# A nanobody against anaerobic ribonucleoside-triphosphate reductase-activating protein

A phenylalanine sits in a loop of this target, its aromatic ring close in sequence to a glutamate and several lysines. The site also takes in neighbouring strands and a cysteine-rich loop. The target is the bacterial anaerobic ribonucleoside-triphosphate reductase-activating protein, and the binder is a 125-residue nanobody. All structures and binding effects here are computed, and would need experiments to confirm them.

Target sequence: MHYIGLSTCDTANGPGVRVSLFCSGCTLHCKGCFNPESWDFEAGKPFTDETLATLVKELEEPYVEGLSLLGGDPLEPRNESEVLRIVKTVREKFGSSKSIWLWTGRKHEKVADSPVLEYVDVLVDGPFIEHLKVKEKGVWYGSSNQRVIRLADVRKDAPCGE

Starting nanobody: EVQLVESGGGLVQPGGSLRLSCAASGFTSDFKVAAWFRQAPGKEREGVSGILLAIGYTYYADSVKGRFTISSDNAKNTVYLQMNSLRPEDTAVYYCARSYYSGPGAFGEGAMDYWGKGTLVTVSS

Folding the sequences together gives this model.
Amino acid sequence: MHYIGLSTCDTANGPGVRVSLFCSGCTLHCKGCFNPESWDFEAGKPFTDETLATLVKELEEPYVEGLSLLGGDPLEPRNESEVLRIVKTVREKFGSSKSIWLWTGRKHEKVADSPVLEYVDVLVDGPFIEHLKVKEKGVWYGSSNQRVIRLADVRKDAPCGE
Amino acid sequence: EVQLVESGGGLVQPGGSLRLSCAASGFTSDFKVAAWFRQAPGKEREGVSGILLAIGYTYYADSVKGRFTISSDNAKNTVYLQMNSLRPEDTAVYYCARSYYSGPGAFGEGAMDYWGKGTLVTVSS
Repeated sequence: MHYIGLSTCDTANGPGVRVSLFCSGCTLHCKGCFNPESWDFEAGKPFTDETLATLVKELEEPYVEGLSLLGGDPLEPRNESEVLRIVKTVREKFGSSKSIWLWTGRKHEKVADSPVLEYVDVLVDGPFIEHLKVKEKGVWYGSSNQRVIRLADVRKDAPCGE
Repeated sequence: EVQLVESGGGLVQPGGSLRLSCAASGFTSDFKVAAWFRQAPGKEREGVSGILLAIGYTYYADSVKGRFTISSDNAKNTVYLQMNSLRPEDTAVYYCARSYYSGPGAFGEGAMDYWGKGTLVTVSS
């Protein structure tokens, strides 16, 4: 997996201060993109064990509320195995003390069986649709068709201690 | 209220350089994307360059790669477009834009929340 950037102090992509990983690669070909090659799966840098160690270390900071996964699409099949490793590692180390937010251009119904979602607290789903674009402050999506889904509310057997 | 103010446009000879600036004010939430668009007479507005402000990732239209450089000064809430090796076909009104959306398609015209009034760049011998 490749990533186009890692922010260790992101205030724009989820609540509070976040560590945000911008994954490379998207196959959705959203309308209005003037250079779709910028979402190439080989854009940016390779994600390595050293990258994961940095991500985990930055999450240890007490002012950091959690991890945001975005960029291209973290749930692309070519990204999914590494994204799964990331969310497992973060959940194992931090439990529920650090939240995990994920943006996807896919609808939740299309990715409901992804093992990644077992570890995600909030999913922002759906494709960007230009004529539905919103300007509303404090929302986490770009167009009104997209949803903010609290996955803990969807899991009916919420584990003890969560 | 949000205002975007472009400056630095003007008349320049072919092969010359200009630096455009776009200062943002009146916002209460950090923007995720800044971009430059241009519209030549009789043509549709087209994307020129964009930047993901959180990570500094930059993006260029093929027609300007290697000649134009986008950059940001987050402390001044200002985005720049350094335009080198200018050609007559670069003649256009240049617009800056900002967006709260950073997902796929984020650099598209329809993804932009706010627009400047534009600054004219004329490249003529």

Numbering runs sequentially along each chain, with no antibody scheme. Each mutant is made from, and compared with, the working design, meaning the best nanobody so far. Edited positions always belong to the binder.

## The strands around target F22

Does S to Y at position 102, where the CDR3 serine hydrogen-bonds to target N13, improve or worsen binding? Neither: the prediction is neutral, and the edit is dropped. The tyrosine rests against target F22, L70 and G71, while binder K32 loses its packing on target N13 and binder G110 its bond to target E130. Gains and losses probably cancel.

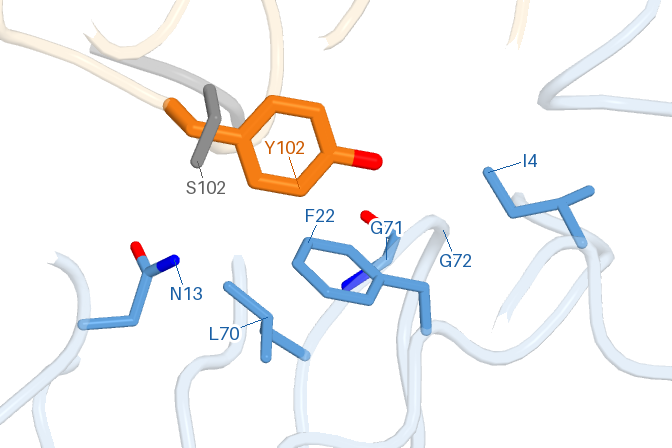
S to Y at position 102, with the old side chain gray, the new one orange, and target residues including N13, F22 and L70 blue. In every panel, a dashed line is a polar contact in that particular model; the discussion ignores those that don't recur across predictions.

Does the binder attach better after I to W at position 55, where the CDR2 isoleucine lies against target I4, G5 and F22? No, it is predicted to attach less well, so isoleucine stays. The mutant has no reliable pose, but tryptophan may be too bulky for this patch.

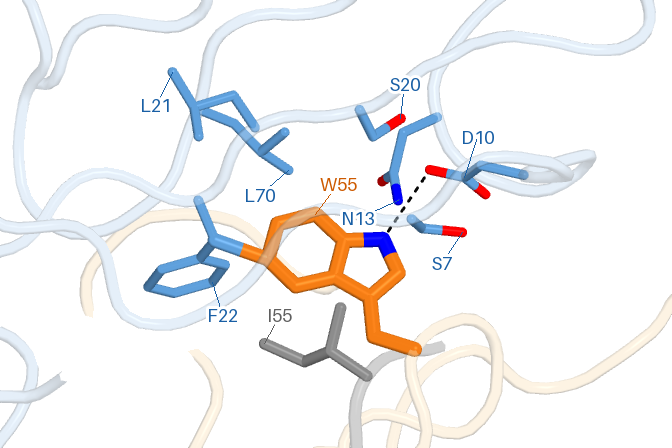
I to W at position 55, near target S7, S20 and F22.

Could S to L at position 102, G to S at 103 and G to D at 110 tighten the hold? Beforehand, the serine bonds to target N13, the first glycine grazes target W39 and G71, and the second bonds through its backbone to target E130. No, the modelled hold is far looser, and all three are discarded. No dependable pose emerges. Replacing glycines may strain CDR3, though no single edit can be blamed.

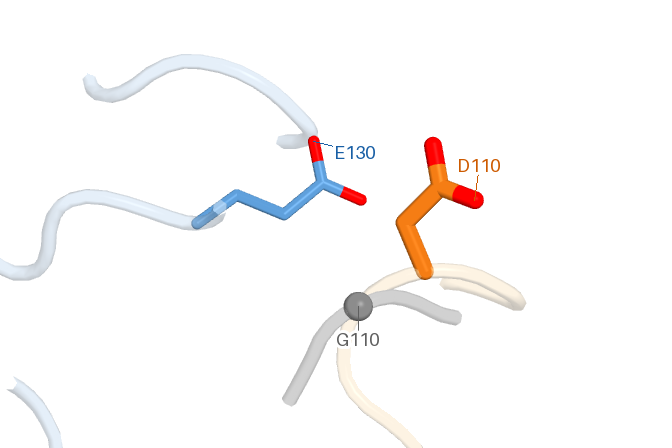
G to D at position 110, with target E130.

## The target loops facing CDR2 and CDR3

Does Y to D at position 59, where the CDR2 ring leans on target F34 and N35, help or hurt binding? It looks neutral in the prediction, and tyrosine stays. The aspartate hydrogen-bonds to target S38, while binder D113 stops packing against target K135. The polar bond may compensate for the lost packing.

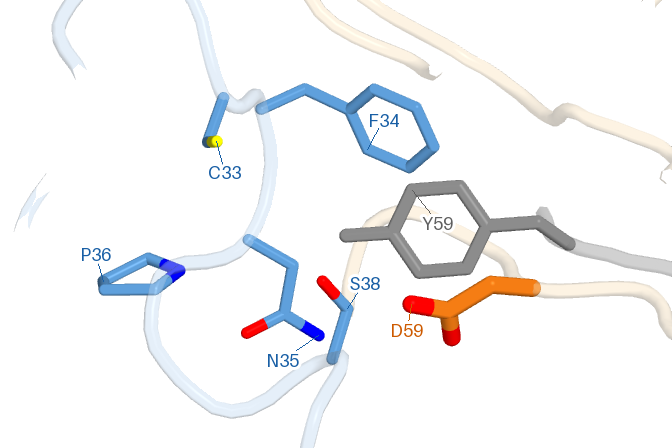
Y to D at position 59, beside target F34, N35 and S38.

Is attachment better after E to V at position 109, a CDR3 residue that only brushes target G32 and E130? No, it is computed to be about as before, so the edit is left behind. Valine merely skims target E130, suggesting that neither side chain contributes much.

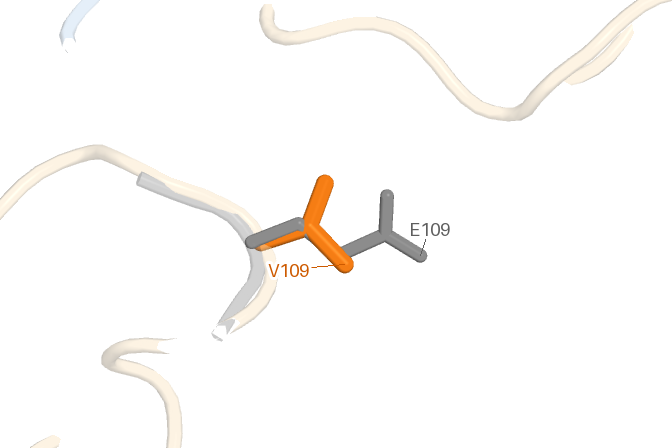
E to V at position 109, with no target residue close enough to draw.

Could A to D at position 111, where the CDR3 alanine sits against target F128, give a tighter hold? No, the predicted hold is far looser, and alanine remains. The mutant cannot be placed with confidence. A carboxylate pressed against an aromatic ring would probably shed water without finding a good partner.

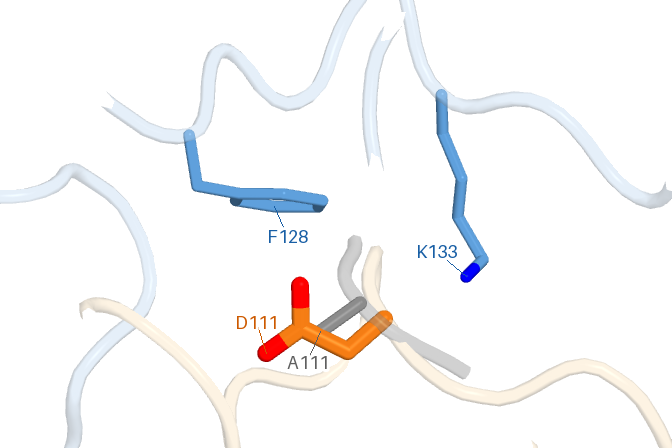
A to D at position 111, near target F128 and K133.

## Beside target F22 and F128

Does A to V at position 54, where the CDR2 alanine touches target F22, improve or worsen binding? It improves predicted binding, and this mutant becomes the working design. Valine meets both target F22 and D10, although binder K32 no longer packs against target N13. The extra methyl groups probably fill space that alanine leaves open.

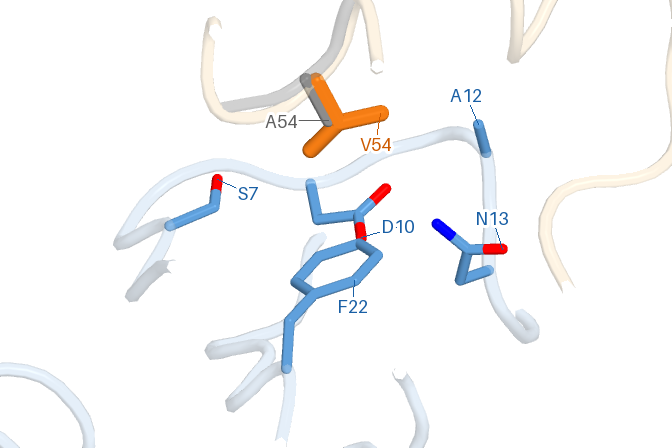
A to V at position 54, with target D10, N13 and F22.

Does the binder attach better after Y to K at position 101, where the CDR3 ring lies on target F128 and G142? No, it is expected to attach less well, and the edit is rejected. Lysine keeps those neighbours and reaches target K133, which gains a backbone bond from binder M112 but loses its salt bridge with binder D113. Binder K32 also loses its bond to target N13, and binder F107 its packing on target F34. A positive charge beside the target's lysine probably suits this spot less well than a ring.

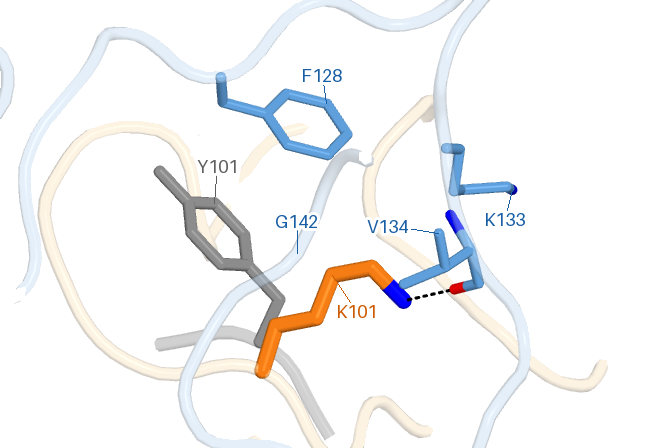
Y to K at position 101, among target F128, K133 and G142.

Could D to Y at position 30, I to M at 55 and Y to T at 101 strengthen the grip? The CDR1 aspartate now just grazes target T11, the isoleucine covers target I4, G5 and F22, and the tyrosine meets target F128 and G142. No, the computed grip is far weaker, and none is kept. There is no trustworthy pose. Disturbing two nonpolar patches at once is a plausible cause, but the edits cannot be separated.

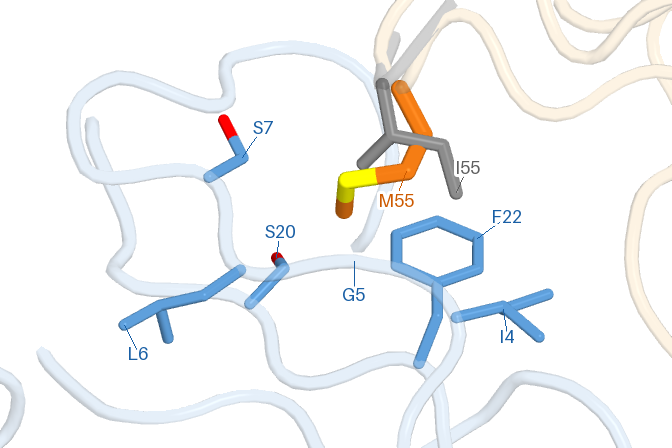
I to M at position 55, near target I4, G5 and F22.

Do V to I at position 54, P to F at 104 and F to G at 107 improve or worsen binding? The valine contacts target D10 and F22, the proline target C26, and the phenylalanine target F34 and N35. Neither: predicted binding is similar, and the working design stands. I54 lightly touches target S7, D10, A12 and N13, F104 skims target G71 and G72, and G107 brushes target F34. Binder K32 loses its bond to target N13. These sparser contacts do not explain the neutral result.

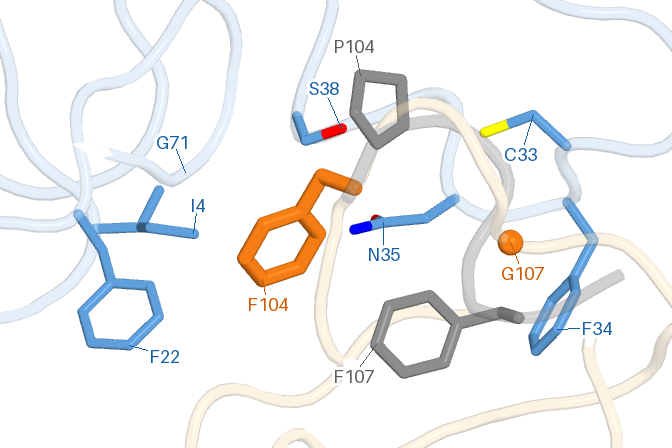
P to F at position 104 and F to G at 107, with target F34, N35 and G71.

## CDR1 and CDR3 along the target's loops

Is attachment better after D to N at position 30, where the aspartate hardly reaches target T11? No, it is modelled as about the same, so aspartate stays. Asparagine only grazes target T11 and A12. Binder K32 regains packing on target N13, while binder T28 loses a hydrogen bond to target K137. The charge at position 30 seems to matter little.

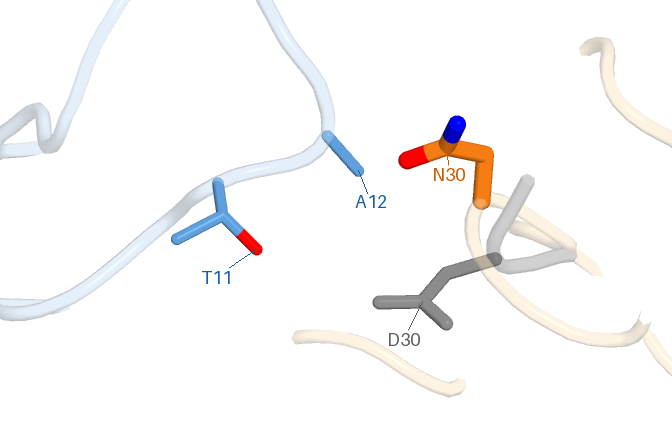
D to N at position 30, beside target T11 and A12.

Could G to S at position 105, where the CDR3 glycine brushes target C30 and C33, tighten the hold? No, the predicted hold stays similar, and glycine is retained. Serine settles against target C30, so there appears to be room for a small side chain but little benefit.

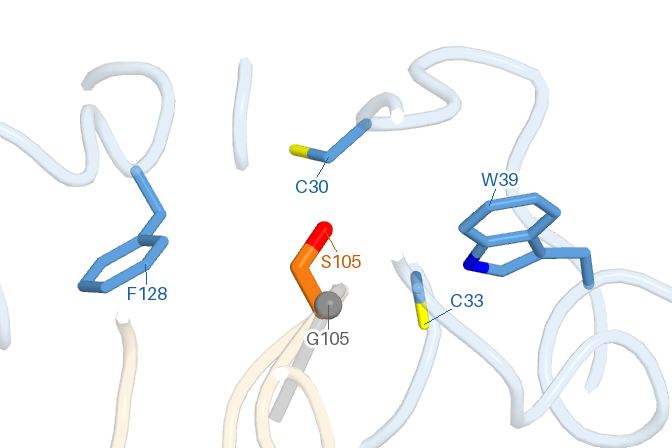
G to S at position 105, near target C30, C33 and W39.

Does A to W at position 111, replacing the methyl group against target F128, help or hurt binding? It greatly worsens predicted binding, and the edit is discarded. No convincing pose is found. Since aspartate also fares badly here, the space probably calls for something both small and nonpolar.

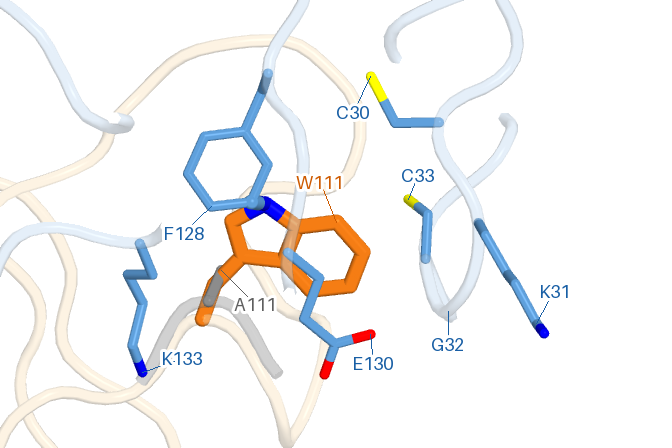
A to W at position 111, with target C33, F128 and E130.

Does the binder attach better after Y to F at position 101, F to R at 107 and D to W at 113? The tyrosine lies on target F128 and G142, and the phenylalanine on target F34 and N35. The aspartate forms a salt bridge with target K133 and meets target K135 through packing and a backbone bond. Yes, it is predicted to attach far better, and all three edits enter the working design.

F101 adds target Y141 to its contacts, and R107 lies against target C33. W113 spreads over target F128, K133, V134 and G142 and hydrogen-bonds to the backbone of that valine. Binder A106 now touches target F128, and the backbone of binder G110 bonds to target K133. Binder K32 trades its bond to target N13 for packing, and binder T28 loses its bond to target K137. A broader aromatic cluster around target F128 may explain the gain, but the credit belongs to the edits together.

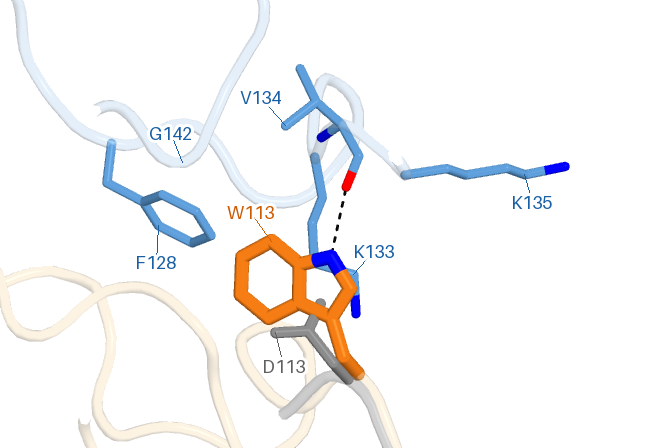
D to W at position 113, among target F128, K133, V134 and G142.

Could T to E at position 28, a CDR1 residue now without lasting target contact, give a tighter hold? Yes, the computed hold is tighter, and the edit is carried forward. Glutamate finds no steady partner either. Binder R107 gains packing on target W39, while binder K32 loses packing on target N13 and binder F37 on target F34. The contacts offer no clear explanation.

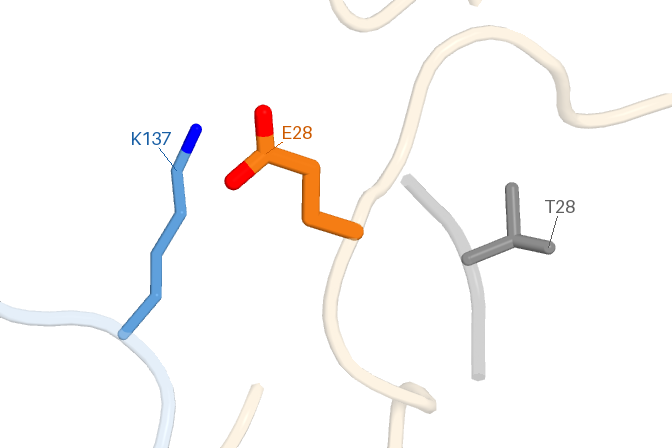
T to E at position 28, with target K137 and the old binder laid onto the new pose.

## The whole interface

The best design overall carries E28, V54, F101, R107 and W113, and is predicted to bind far better than the start, with a confidently modelled interface.

Final nanobody: EVQLVESGGGLVQPGGSLRLSCAASGFESDFKVAAWFRQAPGKEREGVSGILLVIGYTYYADSVKGRFTISSDNAKNTVYLQMNSLRPEDTAVYYCARSYFSGPGARGEGAMWYWGKGTLVTVSS

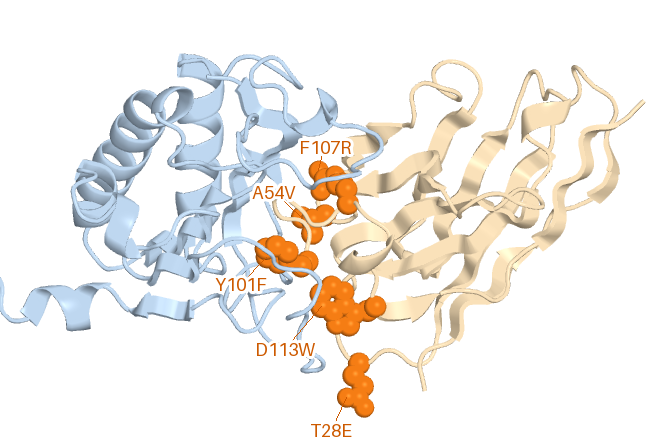
The final complex, with the target pale blue, the binder pale orange and side chains that differ from the start as orange spheres.

On the target's strands, the predictions favor medium-sized, branched nonpolar side chains: binder V54 and I55 against target F22. Nearby, binder Y57 covers target I4. Binder K32 bonds to the backbone of target A12, and framework K65 forms a salt bridge with target E37, though no mutant tests these three positions.

Around target F128, the predictions favor a ring at binder position 101 and a small alanine at 111. They most favor F101 combined with W113, together with R107 facing target C33 and W39. Glutamate at binder position 28 is favored for unclear reasons, while the single edits at 30, 59, 102, 105 and 109 change little.

The predictions argue against tryptophan at binder position 55, lysine at 101, and negative charge or bulk at 111.